# Changes to a minibinder against a putative NAD(P)H nitroreductase

The target was a putative NAD(P)H nitroreductase from Bacillota.

Target sequence: MDNFYELASKRQSCRNYSDRPVEKEKLMQCIKSAAIAPSACNGQPWHYTLITESETVTKLVRHLQSAGANRFTTKTPAFAVITEKPTNAMASMGERLKDQDFSSMDIGISVAHFVLQAEALGLSTCIIGWFNENGIKELLNIKKSDRIRLVIAVGYKDDSDKLRPKKRKSLEDVLTVIE

Starting binder sequence: NSAIAGFFFDEDEEYIGEDLASILEANEKDPNIKFDKEEKEILEKLARKFFHKIPGGEEKLKRFLEMLKRN

Predicted starting complex, target first:
Amino acid sequence: MDNFYELASKRQSCRNYSDRPVEKEKLMQCIKSAAIAPSACNGQPWHYTLITESETVTKLVRHLQSAGANRFTTKTPAFAVITEKPTNAMASMGERLKDQDFSSMDIGISVAHFVLQAEALGLSTCIIGWFNENGIKELLNIKKSDRIRLVIAVGYKDDSDKLRPKKRKSLEDVLTVIE
Amino acid sequence: NSAIAGFFFDEDEEYIGEDLASILEANEKDPNIKFDKEEKEILEKLARKFFHKIPGGEEKLKRFLEMLKRN
């Protein structure tokens, strides 16, 4: 990788996938990168479920397309489902005392590692936050008490998925320097 | 609401409007698709913000708000 900023700039949310399968070894590399993310008190409150088996993908997609959303997932060949797991006692205490949701921050950092690693491997991704959570828990035998926080669509982009402008605030709108 | 925050992980705001249009179309085909009170509030705010990003957005916004009212 020549320049991380170039990688991060090139990554965009893909909404047009080919049905080309994703190599298991590439998906495992994405998981390895996600798993080394830092977390509050090293609590690592994430669990990844990779889904590449076609019958299960079809069932999962039905739960992603709740109310007509996420139609692009019809052609997506692979998914990662991210479940929040209980963090450790120290991190949990910190969340209560500081009124901070560190577990959500931890998962956000882990998922960022996942999707940027995917881009570096020539894969495209889209992070999905609207889905039938209970349907997915039932499909995957995930405990009702756990939360599914995000789903990542993973695949090779279709040629029709063109680069799109990223709408971003100016640097001065997101930055204060004290020197 | 975590569902709404995750729903629009896209760098192009036009696609957020297109997702809302897809929800509208699905509901027009199947009015038995229901949203709870919190979902309606979030969807209304999103519709008012993002339908202006797509072609025909003003007409789609009117239809979307009517759909939420009858839902």

Nothing was measured in the laboratory; every structure and outcome below was a computational prediction.

## Glutamate 11 to threonine and glutamate 13 to serine

With these two changes, predicted binding held steady, and the starting design remained the incumbent, the best design so far. Binder Glu11 had formed a salt bridge with target Arg11 and hydrogen bonds with target Ser13 and Lys167, whereas threonine only grazed the surface. Binder position 13 lost its contact with target Lys167. Binder Asp10 switched its salt bridge from target Arg15 to target Arg11, which may have offset these losses.

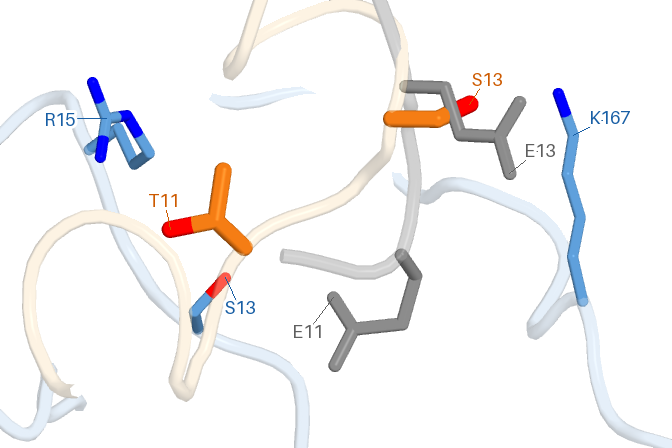
Glutamate 11 to threonine and glutamate 13 to serine near target Ser13, Arg15 and Lys167, with the old binder overlaid on the new pose (old side chains gray, new orange, target blue). Here and below, any dashes link polar atoms that lie close in one sampled model; the text follows the consensus of the predictions, so the two can differ.

## Phenylalanine 9 to tyrosine and aspartate 12 to serine

This pair left the modelled stability of the complex about unchanged and was not kept. Tyrosine packed against target Ile127 and Leu150 as phenylalanine had, suggesting that either ring fitted. Serine gave up a salt bridge to target Arg164 and lay against target Lys167, while binder Glu11 traded its bridge to target Arg11 for bridges to target Lys166 and Arg168.

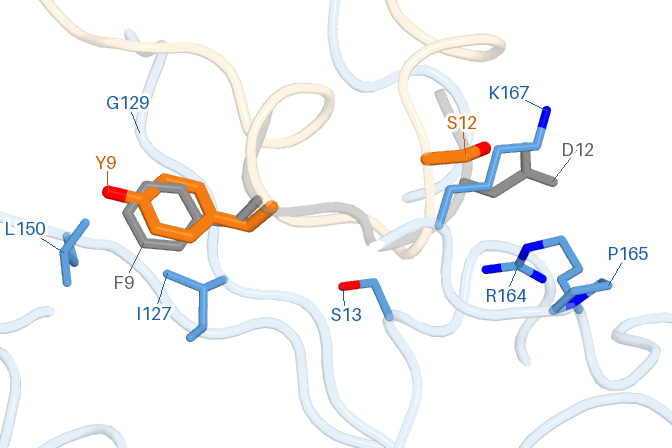
Phenylalanine 9 to tyrosine and aspartate 12 to serine, with target Ile127, Leu150, Arg164 and Lys167.

## Isoleucine 4 to methionine and phenylalanine 7 to alanine

The predicted effect of these changes on binding was favorable, and the mutant became the incumbent. Methionine preserved the contact with target Trp130. Alanine lost the ring's packing there but formed a backbone hydrogen bond with target Gly129, and binder Glu39 now met the tryptophan. Removing the ring may have let the loop settle closer, although neither change was tested alone.

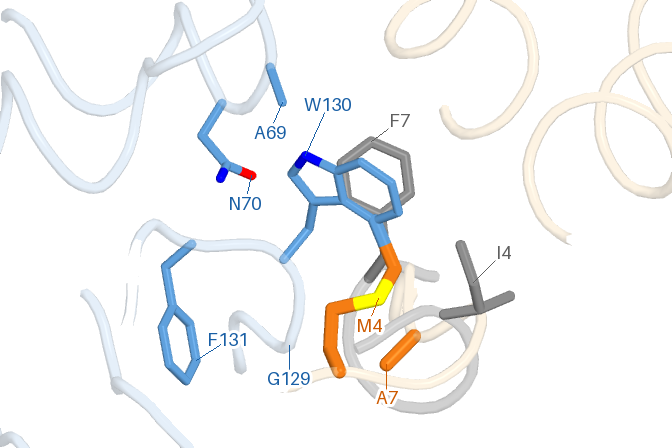
Isoleucine 4 to methionine and phenylalanine 7 to alanine, with target Gly129, Trp130 and Phe131.

## Glutamate 11 to arginine and isoleucine 33 to alanine

This mutant lost heavily to the incumbent in predicted binding. It could not be placed reliably on the target, so its contacts were unknown. Binder Glu11 had sat among target Arg11, Lys166 and Lys167, where arginine would plausibly be repelled. Shortening binder Ile33, which had rested on target Ala67, may also have contributed.

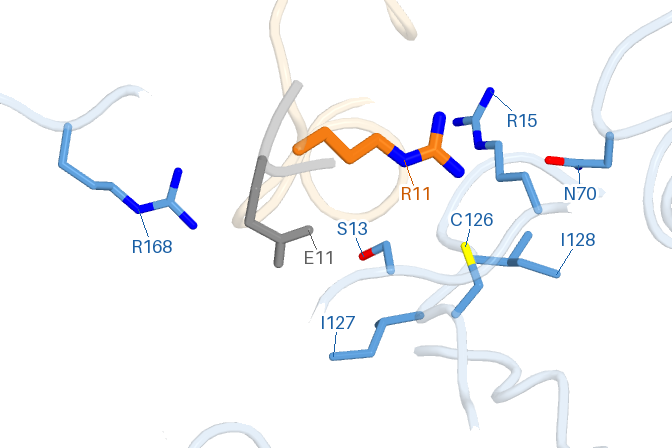
Glutamate 11 to arginine, with target Ser13, Arg15 and Arg168.

## Alanine 3 to proline and methionine 4 to phenylalanine

Relative to the incumbent, these changes gave an equivalent predicted binder and were not retained. The backbone hydrogen bond at binder position 3 moved from target Arg147 to Glu133. Phenylalanine reached target Ala67 and Phe131 as well as Trp130, but the wider contact brought no evident net benefit.

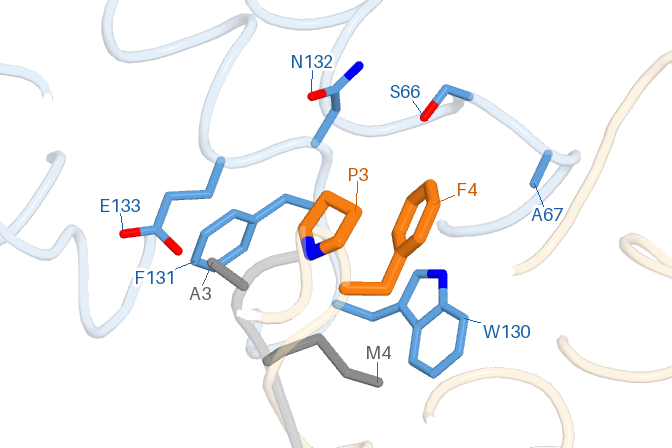
Alanine 3 to proline and methionine 4 to phenylalanine near target Ala67, Trp130, Phe131 and Glu133, with the old binder overlaid on the new pose.

## Aspartate 10 to alanine and tyrosine 15 to arginine

With this pair, predicted binding improved greatly, and both changes were carried forward. Alanine surrendered salt bridges to target Arg15 and Arg164. The new arginine, in the binder's first helix, lay against those same arginines despite their like charge and formed a salt bridge with target Asp161. Binder Phe8 gained contact with target Ala69, and the backbone hydrogen bond of binder Phe9 moved from target Ser13 to target Arg15. The new bridge or a better-seated loop could have accounted for the gain, but the two changes were not separated.

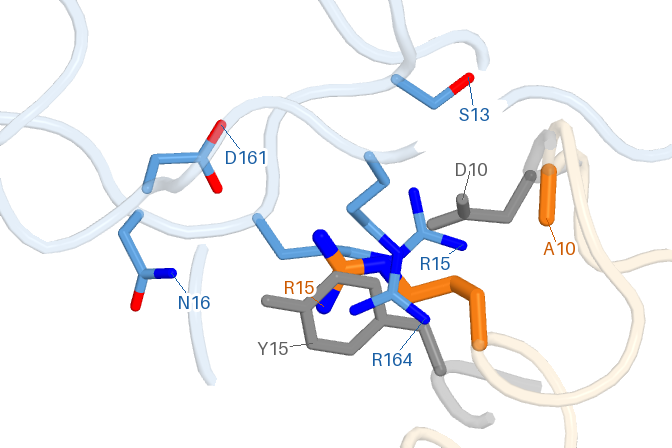
Aspartate 10 to alanine and tyrosine 15 to arginine, with target Arg15, Asp161 and Arg164.

## Isoleucine 23 to glutamate

Changing isoleucine 23 to glutamate strongly destabilized the modelled complex, and the incumbent stood. This residue of the binder's first helix had packed against target Ala69. No dependable pose emerged for the mutant, but forcing a carboxylate into a nonpolar contact was a likely cost.

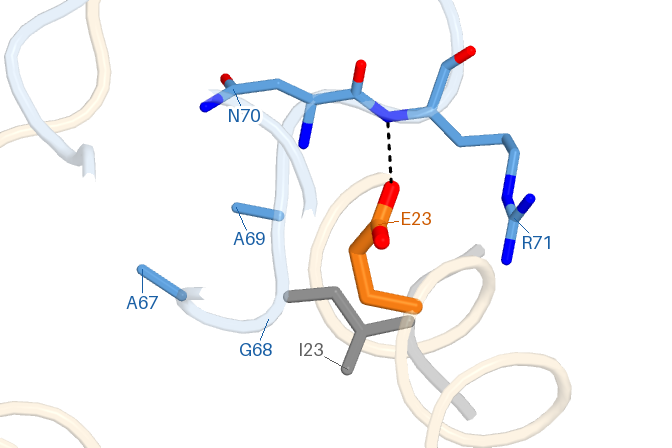
Isoleucine 23 to glutamate, with target Gly68, Ala69 and Arg71.

## Phenylalanine 35 to alanine

Changing phenylalanine 35 to alanine was judged favorable for predicted binding, giving a new incumbent. The ring, on a binder loop, had rested against target Ala67, which alanine scarcely reached. Binder Glu11 also stopped packing against target Arg168. These lost contacts did not explain the gain.

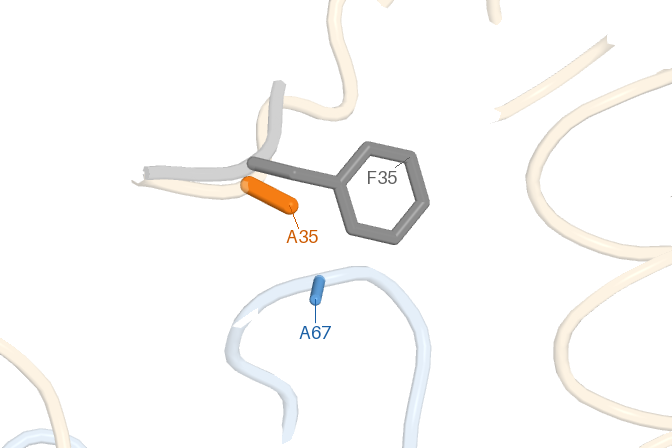
Phenylalanine 35 to alanine, with target Ala67.

## Alanine 7 to lysine and alanine 26 to glycine

This combination lost by a wide margin in predicted binding and was discarded. Lysine made backbone hydrogen bonds with target Gly129 and Trp130 but found no salt bridge on the target. Glycine largely gave up alanine's packing against target Arg71, and binder Asn27 lost its hydrogen bond to the backbone of target Ala67. Flexible glycine may have loosened the first helix, though a cost from lysine could not be excluded.

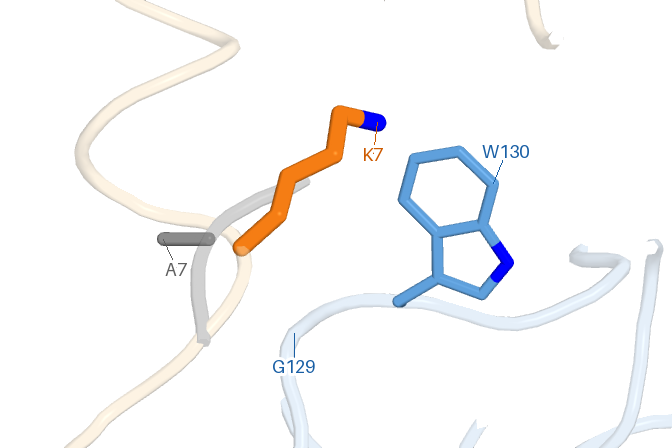
Alanine 7 to lysine, with target Gly129 and Trp130.

## Phenylalanine 8 to leucine and phenylalanine 9 to tyrosine

Compared with the incumbent, this mutant was a poorer predicted binder. Leucine did not sustain the contacts of binder Phe8 with target Ala69 and Trp130, while tyrosine kept those with target Ile127 and Leu150. Binder Glu11 lost its bridge to target Arg11 and a hydrogen bond to target Ser13. Since tyrosine had been tolerated in an earlier pairing, leucine seemed the likelier cause.

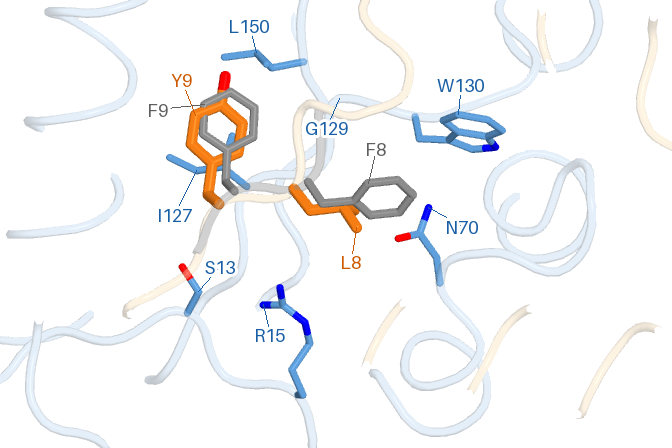
Phenylalanine 8 to leucine and phenylalanine 9 to tyrosine, with target Ile127, Trp130 and Leu150.

## Phenylalanine 9 to leucine

With phenylalanine 9 changed to leucine, predicted binding weakened, and the incumbent stayed. Leucine kept the backbone hydrogen bond to target Arg15 and touched target Ile127, but no longer Leu150. Binder Glu11 again lost its bonds to the side chains of target Arg11 and Ser13. An aromatic ring apparently spanned this hydrophobic patch better and may have steadied the neighboring loop.

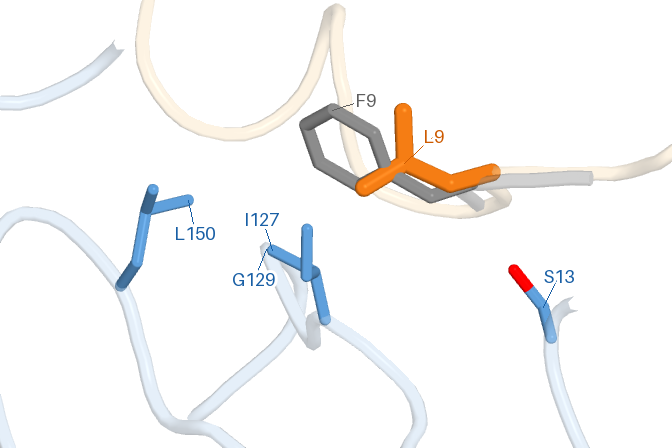
Phenylalanine 9 to leucine, with target Ser13, Ile127 and Leu150.

## Alanine 10 to methionine

The computed outcome of alanine 10 to methionine was a much less stable complex, and the change was dropped. Both side chains only brushed target Ser13 and Arg15, with methionine also grazing target Arg168. Binder Ile23 and Ala35 even gained contacts, with target Gly68 and Ala67 respectively. The contacts offered no clear explanation, although the loop may have accommodated a long side chain poorly.

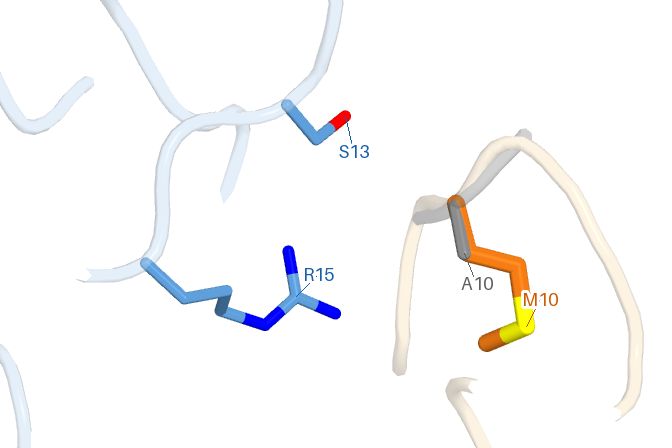
Alanine 10 to methionine, with target Ser13 and Arg15.

## Alanine 10 to proline and glutamate 14 to tyrosine

This pair lost to the incumbent in predicted binding. Proline gained a backbone hydrogen bond to target Arg168, and tyrosine packed against target Arg164. However, binder Phe8 left target Ala69 and Trp130, and binder Phe9 lost its hydrogen bond to target Arg15. Proline's constrained backbone may have displaced these neighbors, though its effect was not isolated.

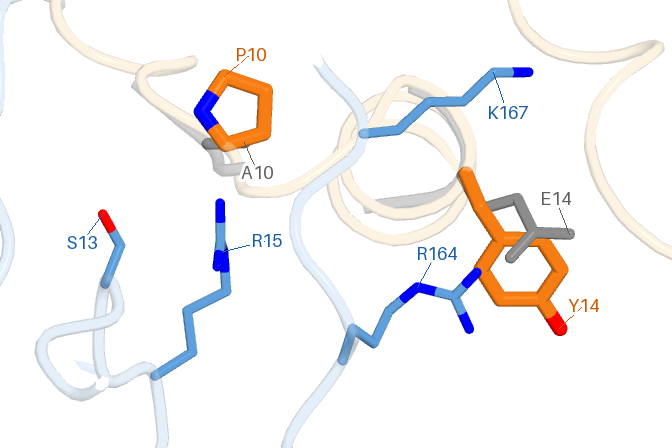
Alanine 10 to proline and glutamate 14 to tyrosine, with target Ser13, Arg15 and Arg164.

## Glutamate 11 to aspartate and arginine 15 to valine

Relative to the incumbent, these changes made a weaker predicted binder and were set aside. The shorter aspartate bridged to target Arg168 instead of target Arg11 and lost the bond to the side chain of target Ser13. Valine still packed against target Arg15 and Arg164, but binder Asp12 lost its bridge to the latter. Any relief from removing the like charge was apparently outweighed.

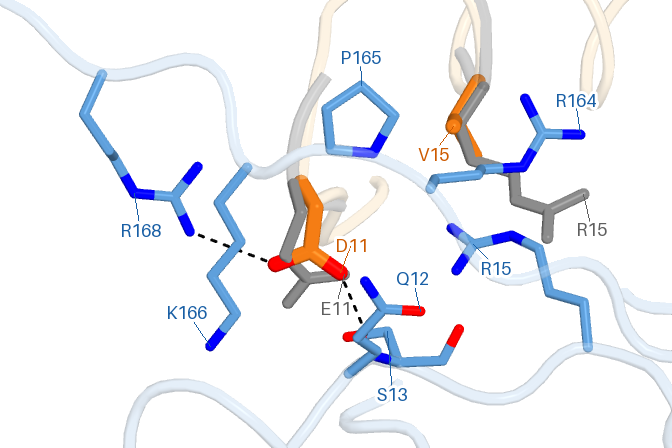
Glutamate 11 to aspartate and arginine 15 to valine, with target Ser13, Arg15, Arg164 and Arg168.

## Glutamate 39 to asparagine and leucine 43 to alanine

Against the incumbent, this mutant was a far poorer predicted binder. Both positions lay in the binder's second helix, facing target Trp130. Asparagine kept that contact but lost the hydrogen bond to target Ser66, while alanine hardly reached the tryptophan. Binder Phe8 also left target Ala69. Thinner hydrophobic cover and the missing bond could each have mattered.

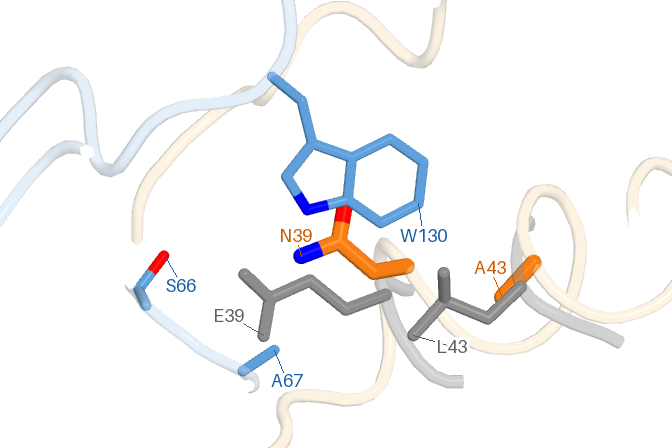
Glutamate 39 to asparagine and leucine 43 to alanine, with target Ser66, Ala67 and Trp130.

## Glutamate 11 to aspartate and glutamate 39 to isoleucine

With these changes, predicted binding weakened sharply, and neither was kept. Aspartate formed bridges to target Lys166 and Arg168 but again missed the side chains of target Arg11 and Ser13. Isoleucine packed against target Trp130 but could not hydrogen-bond to target Ser66. Both replacements of binder Glu39 had thus lost that bond, hinting at its value, although neither was made alone.

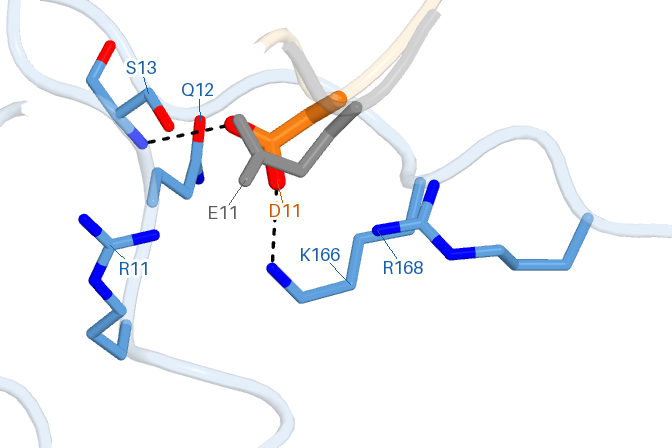
Glutamate 11 to aspartate, with target Arg11, Ser13, Lys166 and Arg168.

## Phenylalanine 8 to leucine and alanine 26 to leucine

Together these changes greatly destabilized the modelled complex and were rejected. Binder Leu8 again found no lasting contact, and binder Glu11 lost its bonds to the side chains of target Arg11 and Ser13. Binder Leu26 still lay against target Arg71. The fall exceeded that of the earlier Leu8 mutant, so bulk at position 26 may have added a cost.

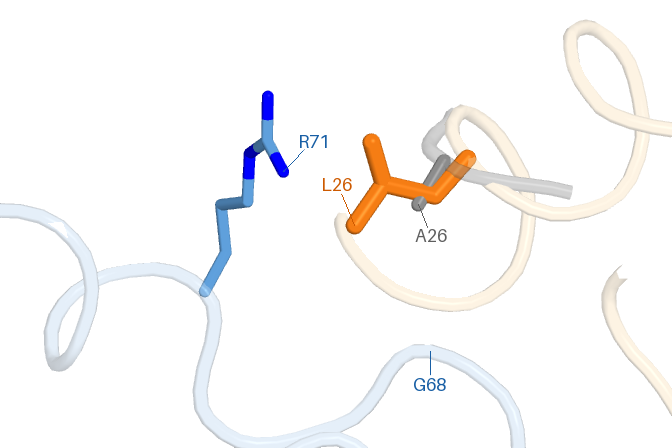
Alanine 26 to leucine, with target Gly68 and Arg71.

## Glutamate 11 to serine

Evaluated alone, glutamate 11 to serine was unfavorable for predicted binding and was not adopted. Serine kept the backbone hydrogen bonds to target Lys167 and Arg168 but lost the bridge to target Arg11 and the bonds to target Ser13. Glutamate's reach and charge therefore seemed useful here. Threonine had perhaps been tolerated earlier because binder Asp10 was then available to take over the bridge.

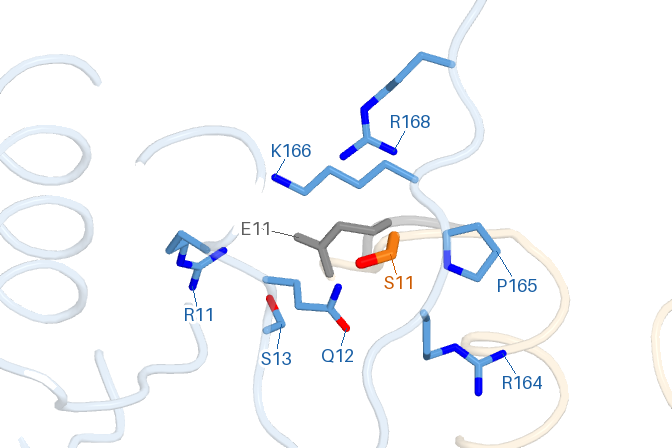
Glutamate 11 to serine, with target Arg11, Ser13, Lys166 and Arg168.

## The final design and what the predictions favored

The best design combined isoleucine 4 to methionine, phenylalanine 7 to alanine, aspartate 10 to alanine, tyrosine 15 to arginine and phenylalanine 35 to alanine. It was predicted to bind far better than the start, with a confidently modelled interface.

Final binder sequence: NSAMAGAFFAEDEERIGEDLASILEANEKDPNIKADKEEKEILEKLARKFFHKIPGGEEKLKRFLEMLKRN

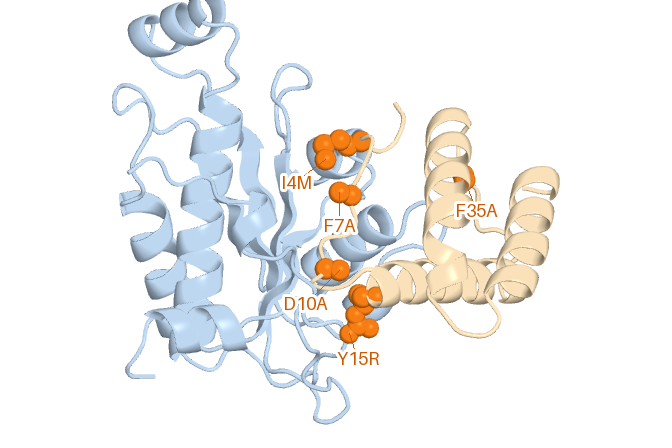
The whole final complex, with the target pale blue, the binder pale orange and side chains that differ from the start as orange spheres.

The predictions favored a binder loop that combined aromatic packing with a well-placed acid. Binder Phe8 covered target Ala69 and Trp130, an aromatic ring at position 9 spanned target Ile127 and Leu150, and binder Glu11 reached target Arg11 and Ser13. Alanine fared best at position 10 between them. Binder Asp12, Glu18 and Asp19 paired with target arginines, yet the gain with binder Ala10 and Arg15 suggested that more negative charge was not automatically better.

Beyond that loop, the favored design set nonpolar binder Ile23 against target Ala69 and small binder Ala26 against target Arg71, with alanine preferred to phenylalanine at position 35. Binder Glu39, Ile42 and Leu43 gathered around target Trp130, the glutamate also bonding to target Ser66.

Single changes argued against leucine at binder position 9, methionine at 10, serine at 11 and glutamate at 23. Paired changes argued, less certainly, against leucine at 8, proline at 10, arginine or aspartate at 11, glycine or leucine at 26, and replacing Glu39 or shortening Leu43.